The target is adenylate kinase from Candidatus Woesearchaeota, an enzyme that transfers phosphate between adenine nucleotides. Its binding site for our helical, 65-residue minibinder spans a largely helical surface and a neighbouring strand.

Target sequence: MKTYPDTFRVYCITGTPGTGKTEVAKALSGLLGVPFFGMVDLEVQGLEAAGFDQERACKVIDEDIFAAAALALAEHKRSEGCSGVIIESHMAHYLPENKVFCCIVLHCELPELKKRLTKRGYPEEKVRENLQAEIFDICGQEAIEAGHRCLEQDTSKTTAKQAATAIFEALKGIPKRTVR

Starting binder sequence: MSERRKKNFVKQAKNAAGDPEDFNEILEIVPEDPDELEEAIESNPEFQEALERAYEYIRERLKYV

Co-folded model of the target and the binder:
Amino acid sequence: MKTYPDTFRVYCITGTPGTGKTEVAKALSGLLGVPFFGMVDLEVQGLEAAGFDQERACKVIDEDIFAAAALALAEHKRSEGCSGVIIESHMAHYLPENKVFCCIVLHCELPELKKRLTKRGYPEEKVRENLQAEIFDICGQEAIEAGHRCLEQDTSKTTAKQAATAIFEALKGIPKRTVR
Amino acid sequence: MSERRKKNFVKQAKNAAGDPEDFNEILEIVPEDPDELEEAIESNPEFQEALERAYEYIRERLKYV
Repeated sequence: MKTYPDTFRVYCITGTPGTGKTEVAKALSGLLGVPFFGMVDLEVQGLEAAGFDQERACKVIDEDIFAAAALALAEHKRSEGCSGVIIESHMAHYLPENKVFCCIVLHCELPELKKRLTKRGYPEEKVRENLQAEIFDICGQEAIEAGHRCLEQDTSKTTAKQAATAIFEALKGIPKRTVR
Repeated sequence: MSERRKKNFVKQAKNAAGDPEDFNEILEIVPEDPDELEEAIESNPEFQEALERAYEYIRERLKYV
């Protein structure tokens, strides 16, 4: 039953690759006055891949290892006096729900998402897998099933600042957690 | 397959209704007719099992960065 006191909040931003997590996290970081961290930042802090997929030329990241690394970073920032952190990743919903103030789930309509993923230079198979992930709402469904308090935000037709402003206003309606 | 996952899948199929051929290209197991899809989700156990396997497969694939 160990939640953070209300003086320190962890915000998760999850969503399919290509939904704009990094840009939204950056904008929301400015509005909330807290730092944000993504997969690259966690890799600098020592997050290690569980393996490599030769067929797709990509790393495999264990969700429990990811969650542990993200929480260690959050504890470090708490000890430095930060009022919170944003963790942004398509795996961010794997953080324990009792450590997370709110889990923000970004969405993107399939045609726009396909365009963004193709522009990243992903192989067609990886683009297809990510579009399938958005169809199934993997990030959102897993976040809900894990017990997270969720806010959903579509980024198809908004700037990152517009999306972050909408999230910031919606966060005002999220009740404070009660510590027992 | 949970009711929440079924509702989400139907919602996604309806959101793609303006371009249903792209939706079917993304998920090869899906009927092209949205009404046929919705009925299969509700009433076809083999289709429901196929969707659950697809969900689990893609969830695992997201660990590939």

Target Ile135, Phe136 and Ile138 form a hydrophobic patch bordered by Glu129, Glu142 and Glu145. Binder helices 1, 2 and 4 gather around it, while the binder's tail runs along target Lys59 to Ile61. All structures and binding changes here are computational predictions, not observations. Each variant adds binder substitutions to the working design, the best so far, initially the starting sequence.

## Variant 1: A16E+L62R+K63V

Binder Ala16 grazes target Leu110, and Leu62 rests against target His90, Ala133 and Ile138. Binder Lys63 pairs its backbone with target Ile61 and forms a salt bridge to Glu63.

Predicted binding is far weaker, and the binder cannot be placed reliably. Putting a charge into leucine's largely nonpolar site is a plausible cause, but any of the substitutions could contribute.

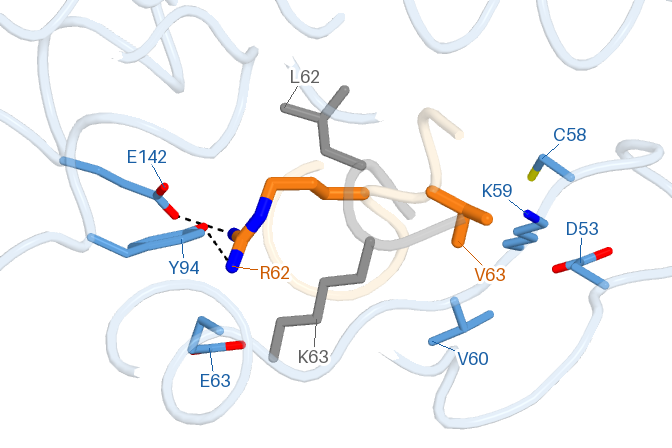
L62R and K63V near target Lys59, Val60 and Glu63, with old side chains gray, new ones orange and target residues blue. Each close-up shows one of several predicted models, with close polar atoms joined by dashes; the text follows the consensus of the predictions, so the two can differ.

## Variant 2: L51M+R61H+Y64F

Binder Leu51 touches target Phe136, Arg61 bridges target Asp53 and Glu129 beside Arg56, and Tyr64 lies on target Asp53, Cys58 and Val60.

The modelled interface deteriorates sharply. Met51 and Phe64 preserve the old packing, but His61 touches only target Arg56. The lost salt bridges are the likeliest explanation.

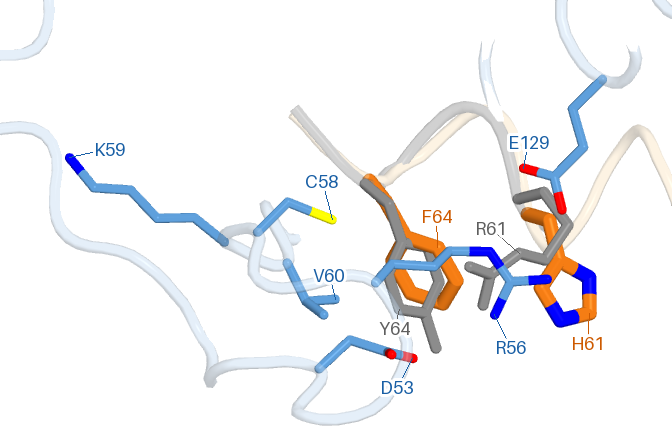
Y64F and R61H beside target Asp53, Arg56, Val60 and Glu129.

## Variant 3: Q12N+N15Q+E36N

In binder helix 1, Gln12 leans on target Ile135. Binder Asn15 and the loop residue Glu36 make no lasting target contact.

Predicted binding is stronger, and all three substitutions enter the working design. Asn12 keeps the packing and adds hydrogen bonds to the backbone of target Glu134 and Ile135, while the other two remain unengaged. The shorter amide probably suits this backbone better, although it is not tested alone.

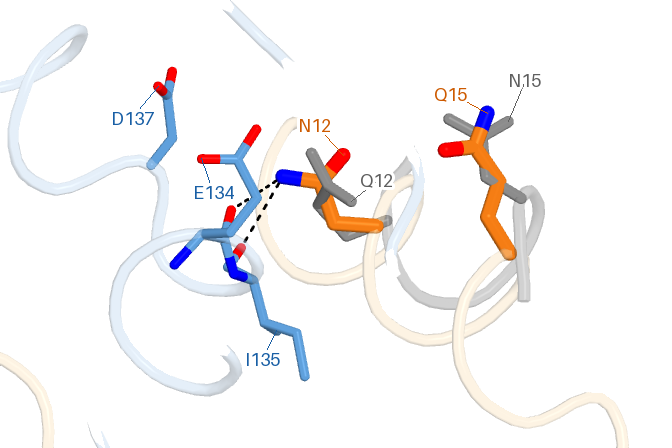
Q12N and N15Q with target Glu134, Ile135 and Asp137.

## Variant 4: P20L+V65I

Binder Pro20 sits in a loop without a consistent partner. The terminal Val65 touches target Ile61 and pairs its backbone with target Lys59.

The modelled interface improves, so both substitutions are carried forward. Ile65 behaves like the valine, whereas Leu20 reaches target Leu110 and Pro111. Binder Asp19 and Asp22 also engage target Pro111 and Lys114, respectively. This wider footprint seems to outweigh the loss of contacts from binder Asn12 to target Glu134 and from binder Ile26 to target Ile135.

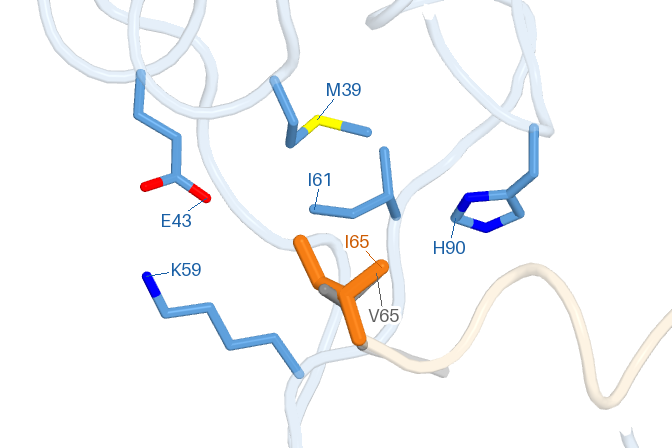
V65I near target Lys59, Ile61 and His90.

## Variant 5: I26W+K63G

Ile26, in binder helix 2, lies against target Arg128 and Leu131. Binder Lys63 holds target Ile61 and Glu63.

Predicted binding is weaker. Trp26 extends to target Lys114 and Val127, but Gly63 gives up both the backbone pairing and the salt bridge, and binder Asp22 loses target Lys114. A looser tail, an intrusive indole, or both may be responsible.

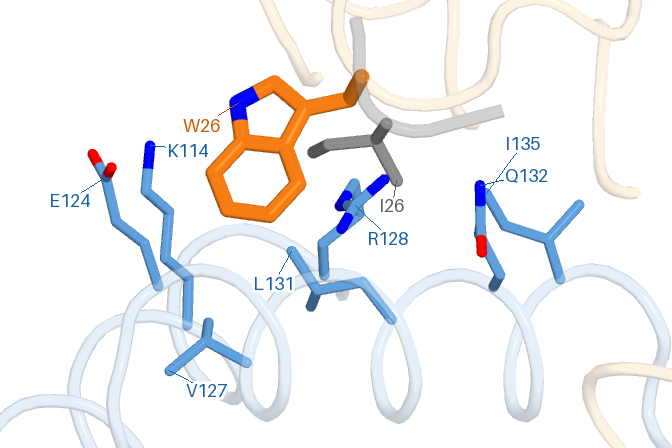
I26W among target Lys114, Val127, Arg128 and Leu131.

## Variant 6: P31K+I58V+Y64R

Binder Pro31 is a loop residue with no persistent target contact. Ile58, in helix 4, meets target Gln132, Ala133 and Ile138, and Tyr64 covers target Asp53, Cys58 and Val60.

Here the modelled interface deteriorates greatly. Lys31 finds no partner, Val58 trades target Ile138 for Phe136, and Arg64 keeps only target Val60. Binder Leu20 and Ile26 also lose contacts, suggesting a disturbance that spreads beyond the substituted sites.

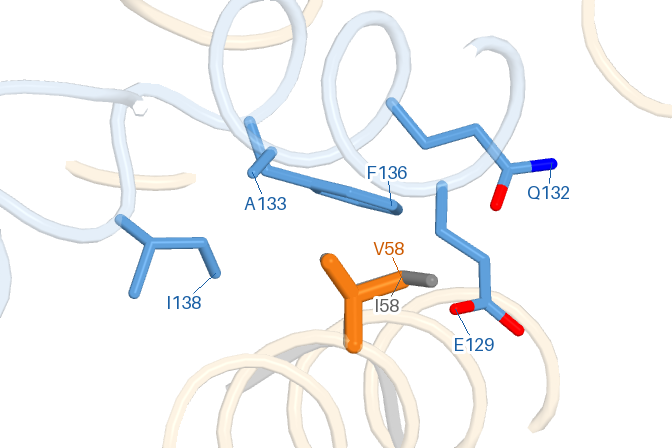
I58V with target Gln132, Ala133, Phe136 and Ile138.

## Variant 7: A13L+L27Y+Y55F

Binder Ala13 brushes target Ile135, and Leu27 touches target Phe136. Binder Tyr55 spans target Phe136, Ile138, Gln141 and Glu142, hydrogen-bonding to the last.

The result is much weaker predicted binding, with a shifted pose. Leu13 meets target Ile135, but Tyr27 disengages, and Phe55 loses both target Phe136 and the hydrogen bond. The missing hydroxyl and the added bulk elsewhere could each unseat the binder.

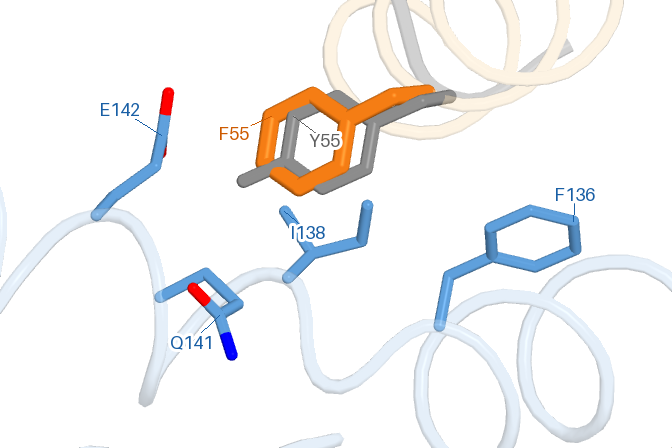
Y55F beside target Phe136, Ile138, Gln141 and Glu142.

## Variant 8: L62F+Y64R

Binder Leu62 sits among target His90, Ala133 and Ile138, while Tyr64 rests on target Asp53, Cys58 and Val60.

The modelled interface deteriorates. Yet Phe62 adds target Thr16, Pro17 and Cys139, and Arg64 forms a salt bridge with target Asp53. These contacts do not explain the decline, though the ring may be too bulky for its site.

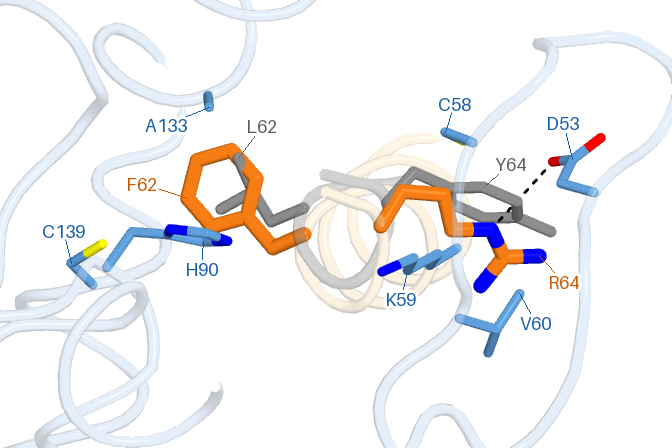
L62F and Y64R near target Asp53, Val60, His90 and Cys139.

## Variant 9: I58V+Y64R

Binder Ile58 contacts target Gln132, Ala133 and Ile138, and Tyr64 lies across target Asp53, Cys58 and Val60.

Predicted binding is essentially unchanged, and the working design stays. Val58 retains its neighbours and adds target Phe136, while Arg64 touches only target Val60.

Variant 6 differs solely by P31K, which therefore accounts for its large loss in this background, perhaps because proline shapes the loop after helix 2. Tolerance of Y64R here also points tentatively to L62F in variant 8.

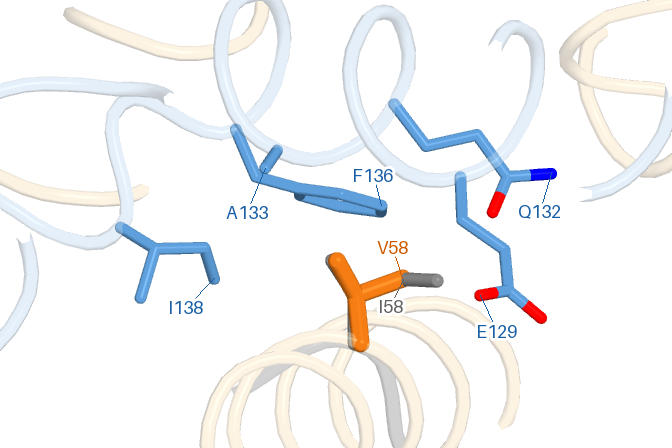
I58V alongside target Gln132, Ala133, Phe136 and Ile138.

## Variant 10: R5L+N8K

On binder helix 1, Arg5 forms salt bridges with target Glu142 and Glu145, and Asn8 hydrogen-bonds to target Asp137.

This pair gives weaker predicted binding. Leu5 keeps only the packing against target Gln141, and Lys8 exchanges the hydrogen bond for a salt bridge to target Glu152. Binder Arg4 gains salt bridges too, but the new pairings apparently cannot replace the original ones.

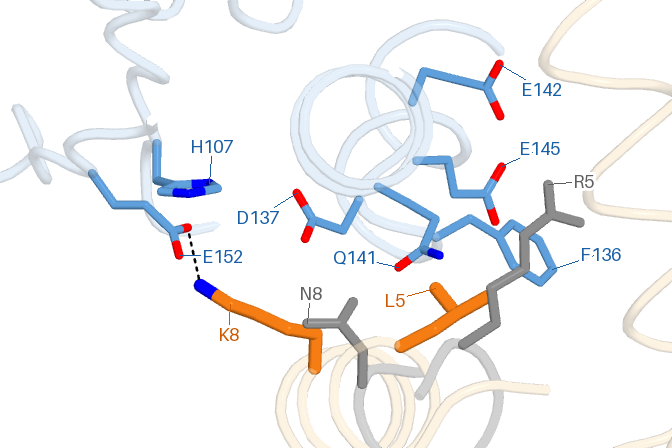
N8K and R5L with target Asp137, Glu142, Glu145 and Glu152.

## Variant 11: I26W+E28Y+Y64I

Binder Ile26 touches target Arg128 and Leu131, and the loop residue Glu28 pairs with that same arginine. Binder Tyr64 covers target Asp53, Cys58 and Val60.

The modelled interface deteriorates. Trp26 gains no partners, Tyr28 replaces the salt bridge with a hydrogen bond, and Ile64 reaches only target Cys58. Losing the charge pair may matter, as may the tryptophan shared with variant 5.

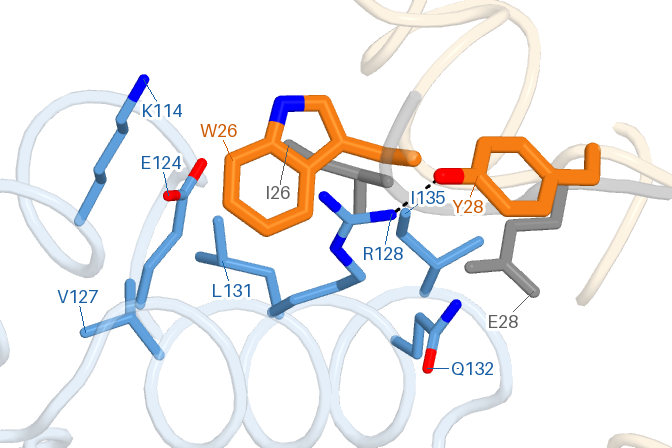
I26W and E28Y near target Arg128, Leu131 and Gln132.

## Variant 12: L20T+L27K+Y55R

Binder Leu20 covers target Leu110 and Pro111, while binder Leu27 and Tyr55 both press against target Phe136.

Predicted binding becomes far weaker. Thr20 and Lys27 disengage. Arg55 still touches target Phe136 and Ile138, and bonds to the former's backbone, but loses Gln141 and Glu142. Polar side chains probably cover these hydrophobic patches poorly.

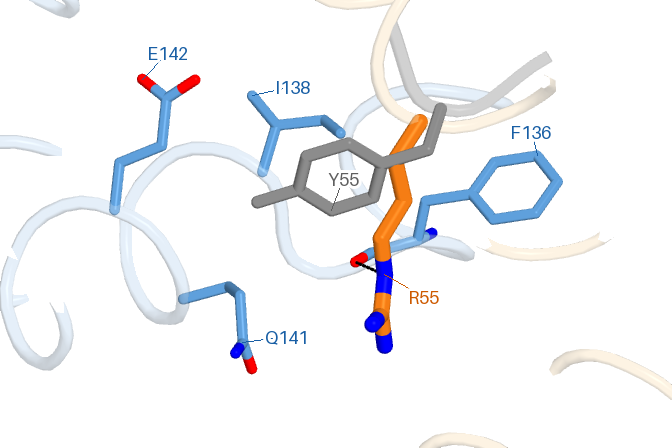
Y55R with target Phe136, Ile138, Gln141 and Glu142.

## Variant 13: I26F+L51F+R61T

Binder Ile26 lies on target Arg128 and Leu131, Leu51 meets target Phe136, and Arg61 pairs with target Glu129.

The modelled interface deteriorates severely and the pose moves. Both new rings contact target Phe136, while Thr61 has no stable partner. Aromatic crowding is plausible, as is a penalty for removing the arginine, echoing variant 2.

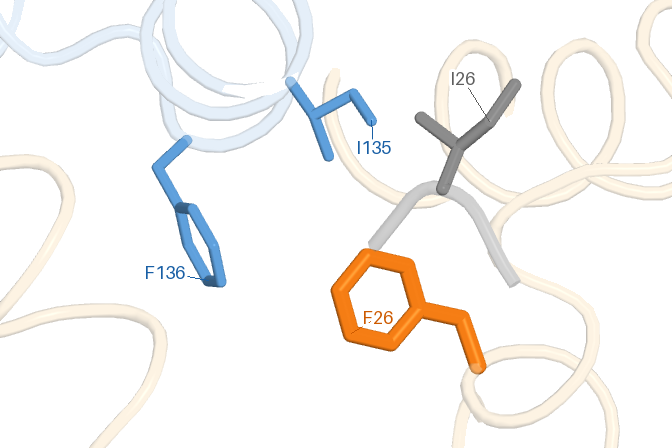
I26F near target Ile135 and Phe136, with the old binder superimposed on the new pose.

## Variant 14: E28D+Y55K

Binder Glu28 pairs with target Arg128, and Tyr55 stretches from target Phe136 to Glu142.

Predicted binding is much weaker, and the binder shifts. Asp28 loses its partner, Lys55 keeps only target Ile138, and binder Arg5 leaves target Glu142 and Glu145. Aspartate may be too short, and lysine probably cannot replace tyrosine's combination of ring and hydroxyl.

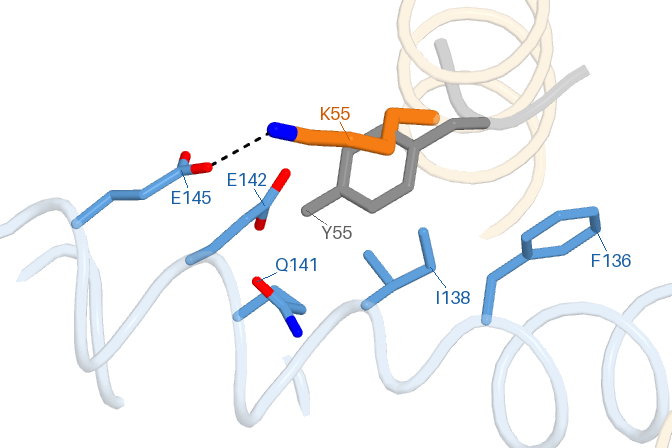
Y55K beside target Phe136, Ile138, Glu142 and Glu145.

## Variant 15: D22E+I58K

Binder Asp22 forms a salt bridge from its loop to target Lys114, and Ile58 nestles against target Gln132, Ala133 and Ile138.

The modelled interface deteriorates drastically, leaving no trustworthy pose. Since valine is tolerated at position 58 in variant 9, burying a charge there seems the likelier cause, though D22E cannot be excluded.

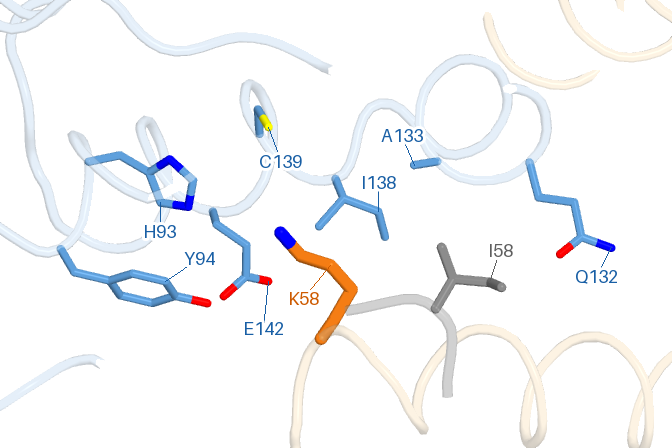
I58K near target Gln132, Ala133 and Ile138, with the variant superimposed on the working design's pose.

## The overall best design

Variant 4 is the best, carrying Q12N+N15Q+P20L+E36N+V65I. Its predicted binding is far stronger than the starting binder's, and its interface is modelled with confidence.

Final binder sequence: MSERRKKNFVKNAKQAAGDLEDFNEILEIVPEDPDNLEEAIESNPEFQEALERAYEYIRERLKYI

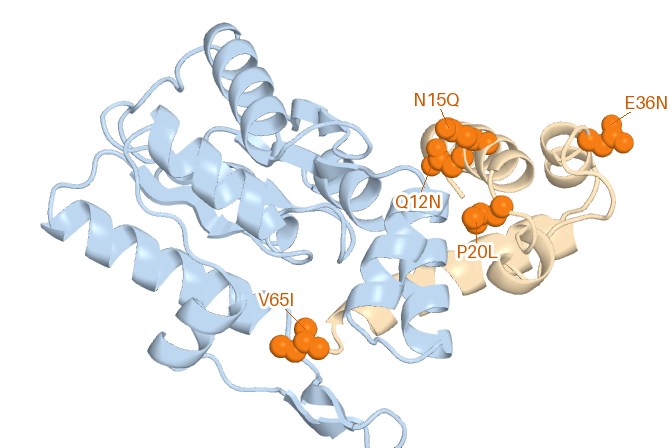
The final complex, with the target pale blue, the binder pale orange and side chains that differ from the start as orange spheres.

## What this target wants

The predictions favor hydrophobic cover around target Ile135, Phe136 and Ile138, supplied by binder Phe9, Leu27, Leu51, Tyr55, Ile58 and Leu62. Tyrosine appears especially suitable at 55 because it also bonds to target Glu142. Every variant replacing it fares far worse, although always with other substitutions.

Around this core, they favor complementary charges: binder Arg5 and Arg59 toward target Glu142, Arg61 toward target Glu129, and Glu28 toward target Arg128. The improvements accompany a short amide at binder position 12, facing the target backbone, and a leucine at 20, covering target Leu110 and Pro111. The favored tail keeps its backbone pairing through positions 63 and 65, with some side-chain latitude at 64.

The predictions argue against charges at binder positions 27, 58 and 62, larger aromatics at 26, 27, 51 and 62, and removing Lys63, though these lessons come from combined substitutions. They also favor keeping binder Pro31, which seems to support the interface without being part of it.